# Substitutions in a minibinder against a DUF5615 protein

The target is a DUF5615 domain-containing protein from Alphaproteobacteria.

Target sequence: MKFLVDAQLPPGLCDWLREKGHEAIHVRDLGEQVFTDIRIAQILEAEQSILLSKDEDFVTLRLPDRFAFLWLRCGNISNRGLAAWLELEWVSVERRLDAGARFITLR

Starting binder sequence: QKKKSKKERLKFVKQVLENEVDELSAQGPKSDEEIFEFFLNEGVAEEEGITFEEFVEILKNSKNPLLRKLAKAIKSSKYKKEYEKELKEYLKNQ

Structure prediction before any mutation:
């Protein structure tokens, strides 16, 4: 699967996703350094990629179901804590995304 | 740091609940009790400070028939009591 990792998440999460066998890019590594949320939504739709983000604004911007969104509701967490927290649920998340889920919340 | 108005919070919560029930129902049939408990466990409405009455109104006015059905099913005081307990916990931790 192909992931786009939002600016508020650590770039090292892309390496974690690649170790899990996925393609991943961080928003900071796109050709333009500053993107609006609307522009990010357009890229996600065109690339058919999955957004990882803490930002609730993407809930409404994905209408009408323009892209898959993994909404991370974890609050403030260390980079190591984030990966460990994701690891706990990751097999289930992968299975759901692979089965065609387009909206997943993790808390 | 722009705060959402009450109207914006209601719209946001409605969208989250509609997304969540769509994903739940794709996993197979779900009872009204199961859907309600899922929403309580996710806590999105409570985090936005939505009252139980506002929560029911969101469900009742949804385009999704499962949510309209749920609105009818949760009229008893048991559900309100459960919801308000969770809401108080979120408000206390704000």
């Amino acid at each position: 699967m192909k992931f786009l990792v939002d600016a508020q998440l650590p770039p090292g999460l892309c390496d974690w996703l690649r170790e899990k066998g996925h393609e991943a890019i961080h928003v900071r590594d796109l050709g333009e350094q500053v993107f609006t949320d609307i522009r990010i939504a357009q890229i996600l739709e065109a690339e058919q990629s999955i957004l990882l983000s803490k930002d609730e604004d993407f809930v409404t911007l994905r209408l009408p179901d323009r892209f898959a969104f993994l909404w991370l509701r974890c609050g403030n967490i260390s980079n190591r804590g984030l990966a460990a927290w994701l690891e706990l649920e990751w097999v289930s998340v992968e299975r759901r995304l692979d089965a065609g889920a387009r909206f997943i919340t993790l808390r | 740091q722009k705060k959402k108005s009450k109207k914006e919070r209601l719209k946001f919560v409605k969208q989250v609940l509609e997304n969540e029930v769509d994903e739940l129902s794709a996993q197979g049939p779900k009872s009204d009790e199961e859907i309600f408990e899922f929403f309580l466990n996710e806590g999105v409405a409570e985090e936005e400070g939505i009252t139980f009455e506002e929560f029911v109104e969101i469900l009742k006015n949804s385009k999704n028939p499962l949510l309209r059905k749920l609105a009818k099913a949760i009229k008893s005081s048991k559900y309100k009591k459960e919801y308000e307990k969770e809401l108080k916990e979120y408000l206390k931790n704000q």

None of these binders has been made or tested, so every structure and binding effect is a computed prediction.

## E48Y

Problem: E48 lies in helix 3 of the starting binder. What does a tyrosine do here?

Solution: The mutant is predicted to bind worse, and the starting design stays. E48 sits near the target's E56, so removing its negative charge might seem useful. However, the mutant cannot be placed reliably on the target, leaving no contacts to explain the loss.

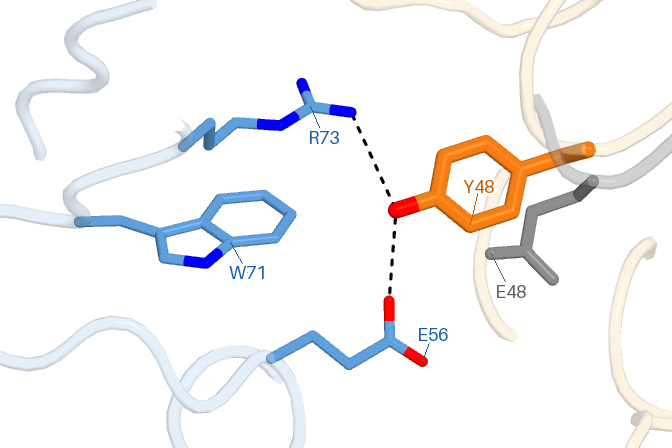
E48Y, with the old side chain in gray, the new one in orange and target residues E56, W71 and R73 in blue. Throughout, dashed lines are the polar contacts of just the one model drawn; the description keeps to bonds found in a majority of the models.

## E20M

Problem: How does methionine compare with glutamate at position 20, in the binder's helix 1?

Solution: It gives a predicted gain, and E20M is carried forward. E20 only grazes the target's F103 and T105, whereas M20 rests against T105. A flexible, nonpolar side chain probably suits this uncharged patch of strand better than a carboxylate does.

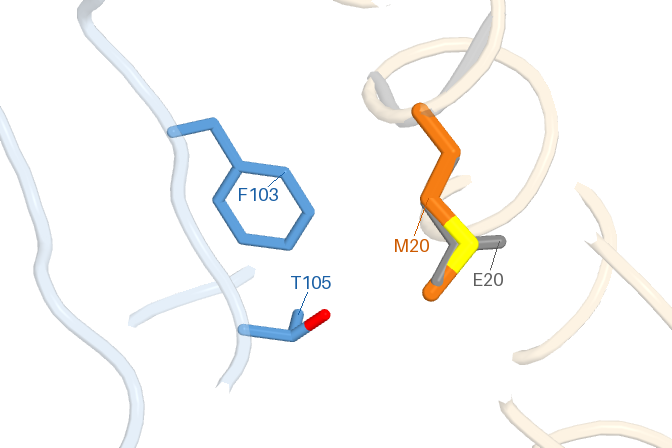
E20M beside target residues F103 and T105.

## E48Y with M20

Problem: With M20 in the binder, what is the effect of E48Y?

Solution: Predicted binding is essentially unchanged, and the substitution is not kept. Y48 replaces the like-charge pairing with a hydrogen bond to the target's E56 and lies against E56 and W71. The binder's V16 also reaches target F103, but its E42 loses a salt bridge to target R73. These changes may offset one another.

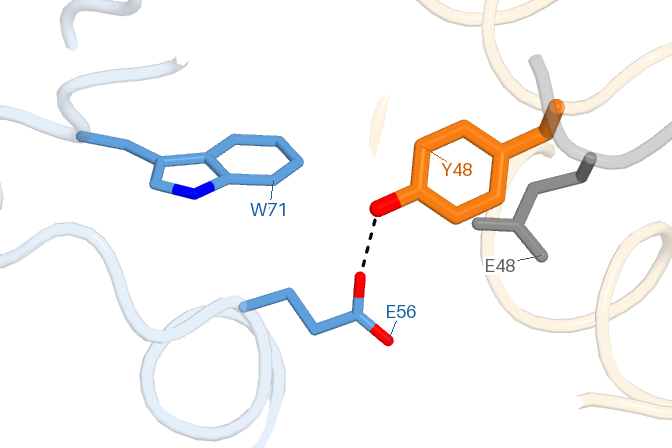
E48Y with target residues E56 and W71.

## E42N

Problem: In the binder's helix 2, E42 becomes a shorter, neutral asparagine. How does the mutant fare?

Solution: Predicted binding is reduced, so E42 stays. Both residues hydrogen-bond to the target's T105 and, through their backbone, to its R73 and R107. The difference is that a salt bridge to R73 becomes an ordinary hydrogen bond. Either the lost charge or the shorter reach could be responsible.

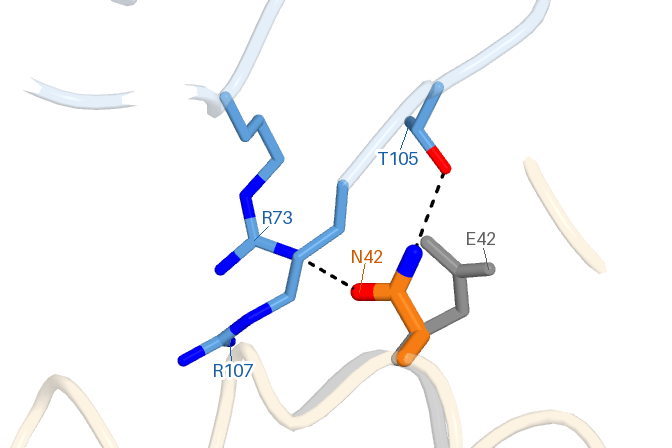
E42N among target residues R73, T105 and R107.

## Y90E

Problem: What happens when Y90, in the binder's helix 6, is exchanged for glutamate?

Solution: The substitution is expected to enhance affinity and joins M20 in the best design so far. Y90 leans on the target's R107 and hydrogen-bonds to it, while E90 has no persistent target contact in this mutant. The contacts do not explain the gain, though longer-range attraction to the arginine is possible.

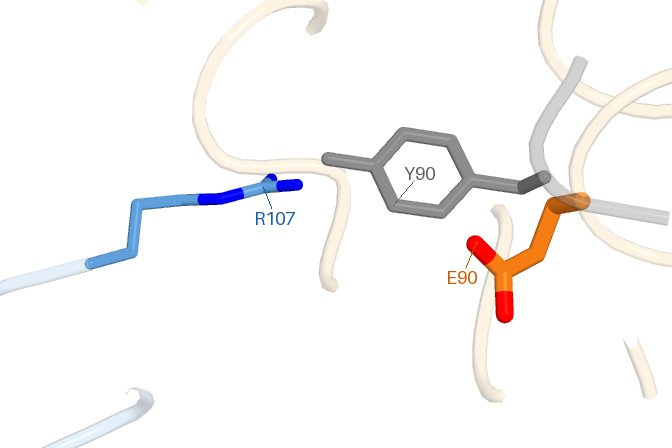
Y90E and target residue R107.

## E42N with M20 and E90

Problem: The binder now carries E90 as well as M20. What does E42N do in this setting?

Solution: It is again predicted to be harmful and is dropped. As before, N42 preserves the hydrogen bonds to the target's R73, T105 and R107 but trades the R73 salt bridge for a hydrogen bond. The acid added at binder position 90 apparently does not compensate.

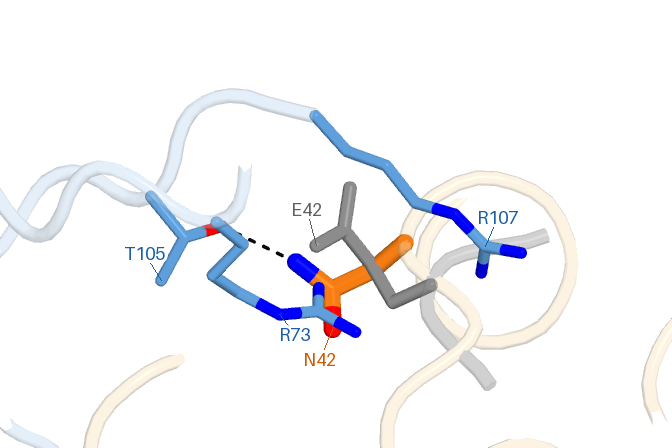
E42N shown with target residues R73, T105 and R107.

## E48D

Problem: Aspartate keeps the charge of the binder's E48 but is one carbon shorter. How does it affect the design?

Solution: The result is a large predicted loss, and E48 remains. The glutamate lies close to the target's acidic E56, while the aspartate mutant has no dependable bound arrangement. Shortening the acid does not appear to remedy that pairing, though the size of the loss is unexplained.

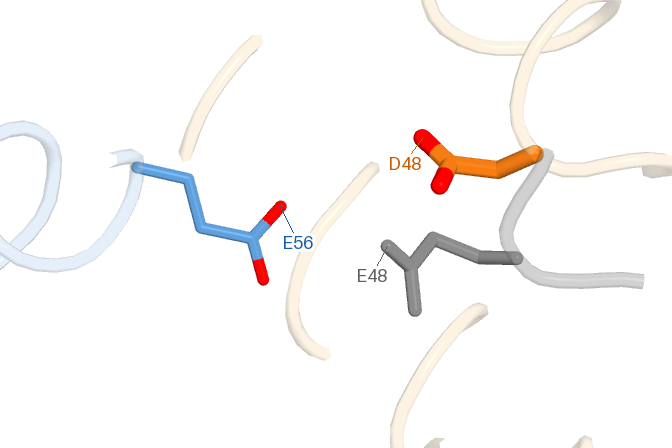
E48D near target residue E56.

## V16I, E42D and E47L

Problem: One mutant combines V16I in helix 1, E42D in helix 2 and E47L in helix 3. What is their joint effect?

Solution: It is predicted to bind far worse, and none of them is kept. Beforehand, V16 nestles against the target's V59 and W71, while E42 and E47 form salt bridges with its R73. Afterward, the binder's placement is uncertain. Added bulk at 16, shorter reach at 42 or lost charge at 47 could each matter, but their effects cannot be separated.

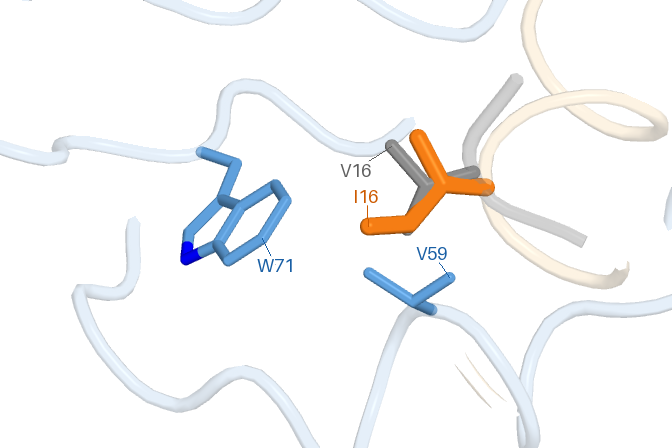
V16I with target residues V59 and W71.

## F12R

Problem: How does the design respond to arginine in place of F12, in the binder's helix 1?

Solution: This is expected to reduce affinity sharply, so F12 is retained. Its ring lies against the target's E56, V59 and W71, and no trustworthy complex emerges with R12. Although E56 is acidic, the nonpolar surfaces of V59 and W71 probably make this a poor site for a charge.

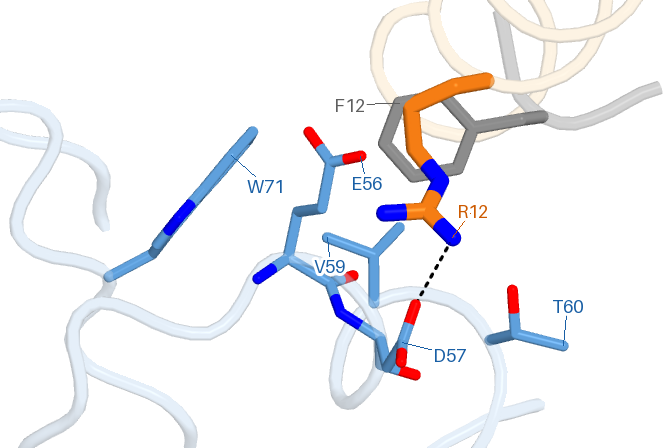
F12R among target residues E56, D57, V59, T60 and W71.

## E48Y with M20 and E90

Problem: What does E48Y do in a binder that has both M20 and E90?

Solution: Predicted binding is improved, and Y48 is adopted. It removes the like charge beside the target's E56, hydrogen-bonds to that residue and presses against E56 and W71. Binder residues K4, V16 and V44 gain packing with target E56, F103 and R73, respectively. Meanwhile, binder E42 loses its salt bridge to R73 and its backbone hydrogen bond to R107.

The same substitution has now been predicted harmful, harmless and helpful, so its value seems to depend on the rest of the binder. Y48's own contacts match those in the harmless case and cannot explain the difference.

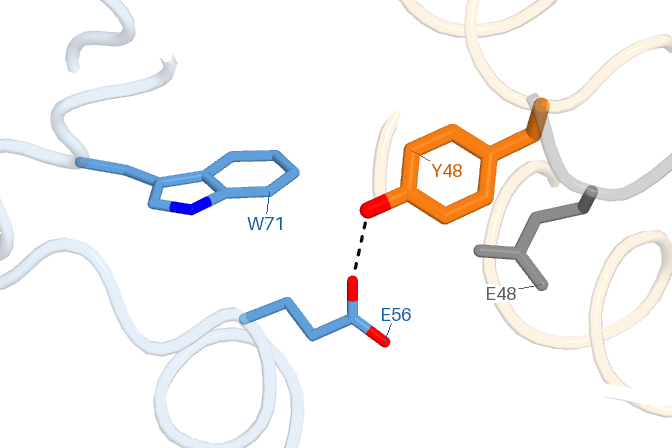
E48Y beside target residues E56 and W71.

## F38Y

Problem: F38Y adds a hydroxyl to a ring in the binder's helix 2. What follows?

Solution: It is predicted to be harmless but brings no clear gain, and is set aside. F38 has no lasting contact with the target, and Y38 merely brushes its R96, which fits a peripheral role. Binder E42 regains the salt bridge to target R73 while losing its hydrogen bond to T105.

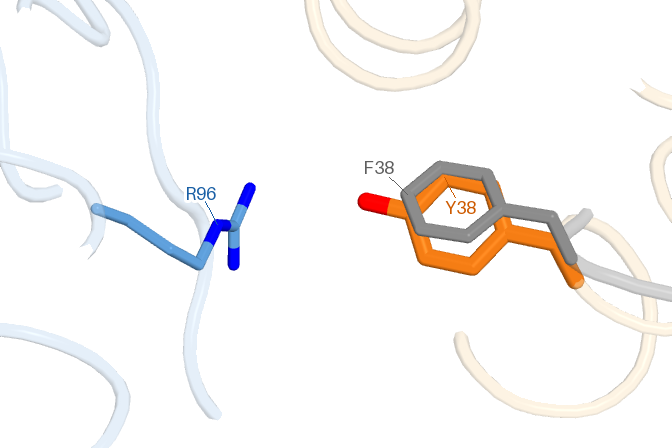
F38Y and target residue R96.

## V44Q

Problem: What is the effect of glutamine at V44, in the binder's helix 3?

Solution: Predicted binding is greatly reduced, and V44 stays. The valine sits against the target's R73, whereas the mutant's position on the target is unresolved. A compact nonpolar group may fit along the arginine better than a longer, polar one.

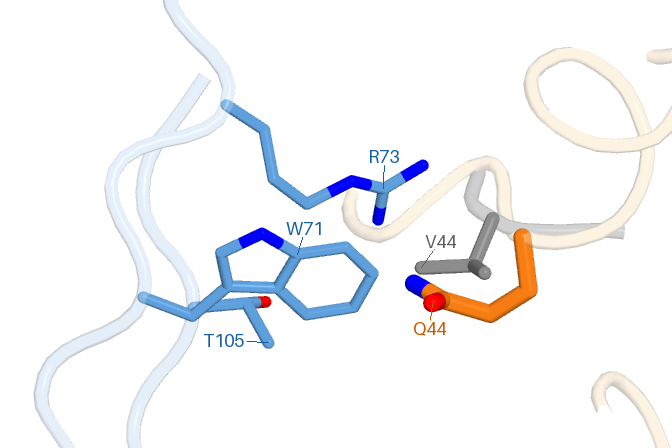
V44Q with target residues W71, R73 and T105.

## F12K

Problem: How does lysine fare in place of the binder's F12?

Solution: It brings a large predicted loss and is discarded. K12 still lies against the target's E56 and adds hydrogen bonds to the E56 backbone and T60, but it gives up V59 and W71. Binder E47 also loses its salt bridge to target R107. Together with F12R, this suggests that a charged side chain cannot replace nonpolar packing here.

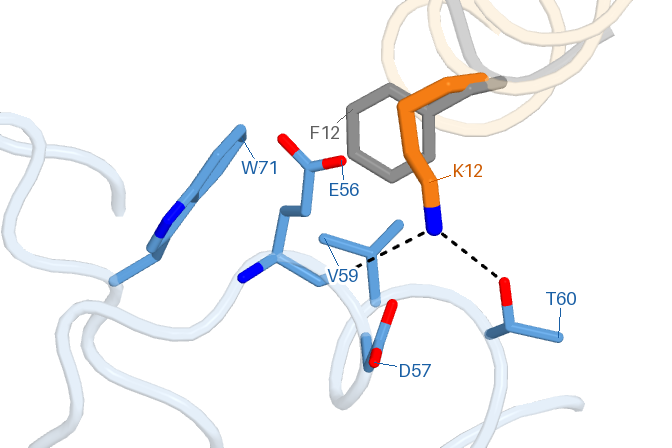
F12K among target residues E56, D57, V59, T60 and W71.

## F12L, N19L and F38Y

Problem: Leucines replace F12 and N19 in the binder's helix 1, alongside F38Y in helix 2. How does this mutant compare with the best design so far?

Solution: It is predicted to bind better, and all three substitutions are carried forward. L12 holds on to the target's E56 and V59 but not W71. L19 gives up a hydrogen bond to target R62, keeps F103 and adds L63, while Y38 makes no consistent contact.

Elsewhere, salt bridges form from binder K4 to target D57 and from binder E42 to target R73. Binder E42 loses its hydrogen bond to T105, and binder E23 and E47 lose packing with R102 and R107, respectively. Better nonpolar contact along helix 1 is a plausible cause, but no single substitution can take the credit.

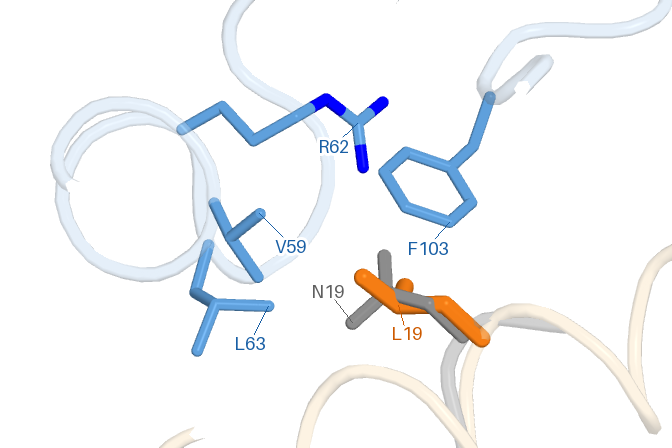
N19L with target residues V59, R62, L63 and F103.

## E42Q

Problem: Glutamine has the length of the binder's E42 without its charge. What does this substitution do?

Solution: It is predicted to be helpful and is kept. Q42 replaces the salt bridge to the target's R73 with a hydrogen bond, and its backbone still bonds to R73 but no longer to R107. Binder Y48 also regains a hydrogen bond to target E56. Asparagine is equally neutral yet gives predicted losses, so reach may matter more than charge, although the surrounding binder differs between these mutants.

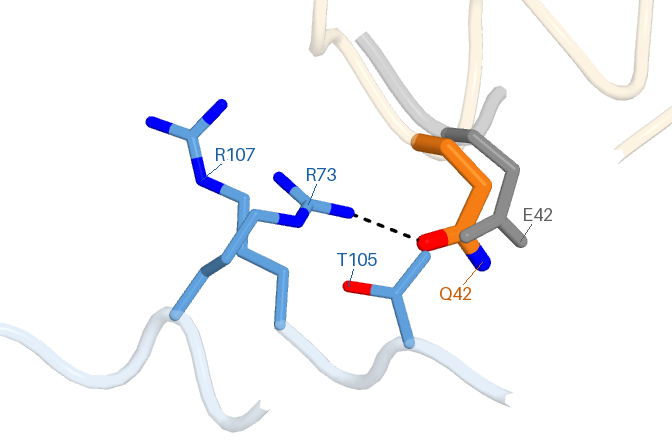
E42Q among target residues R73, T105 and R107.

## Y48S

Problem: Serine retains a hydroxyl at binder position 48 but lacks the ring. How does the mutant do?

Solution: It is predicted to bind much worse, so Y48 remains. The tyrosine both touches and hydrogen-bonds to the target's E56, while serine makes no stable contact, probably because it is too short. Binder Q15 and V16 lose packing with target T60 and F103, respectively, and binder E23 loses its hydrogen bond to the F103 backbone. New hydrogen bonds from binder Q42 to target T105 and R107 apparently cannot make up for this.

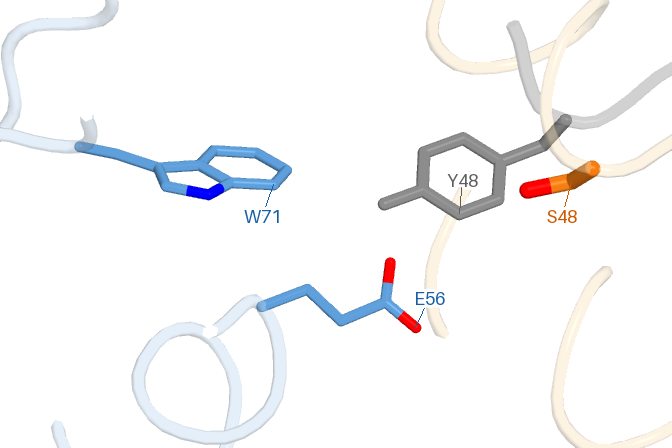
Y48S beside target residues E56 and W71.

## The final design

The best design overall carries F12L, N19L, E20M, F38Y, E42Q, E48Y and Y90E. It is predicted to bind far better than the starting binder, and its interface is modelled with confidence.

Final binder sequence: QKKKSKKERLKLVKQVLELMVDELSAQGPKSDEEIFEYFLNQGVAEEYGITFEEFVEILKNSKNPLLRKLAKAIKSSKYKKEYEKELKEELKNQ

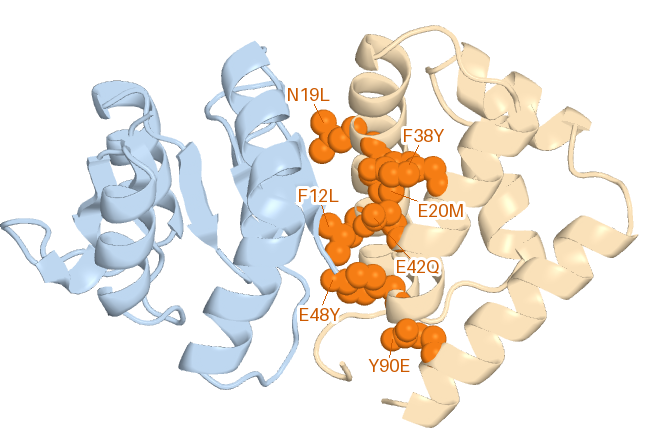
The whole final complex, with the target in pale blue, the binder in pale orange and side chains that differ from the start as orange spheres.

## What this target wants from a binder

Along binder helix 1, the predictions favor nonpolar side chains. L12, V16 and L19 together cover the target's V59, L63, W71 and F103, and methionine is preferred to glutamate at position 20. Polar contacts border this patch: binder K4 pairs with target E56 and D57, Q15 bonds to T60, and E23 bonds to the backbone of R102 and F103. These bordering positions are never varied, so their preferences are unknown.

Around the target's R73 and R107, the favored binder has a long polar Q42, a compact V44 and acidic E47 and E90, both of which form salt bridges in the final model. Beside target E56, the predictions favor tyrosine at 48, though only once M20 and E90 are present.

They disfavor a positive charge at binder position 12, asparagine at 42, glutamine at 44, short side chains such as aspartate or serine at 48, and the combination of V16I, E42D and E47L.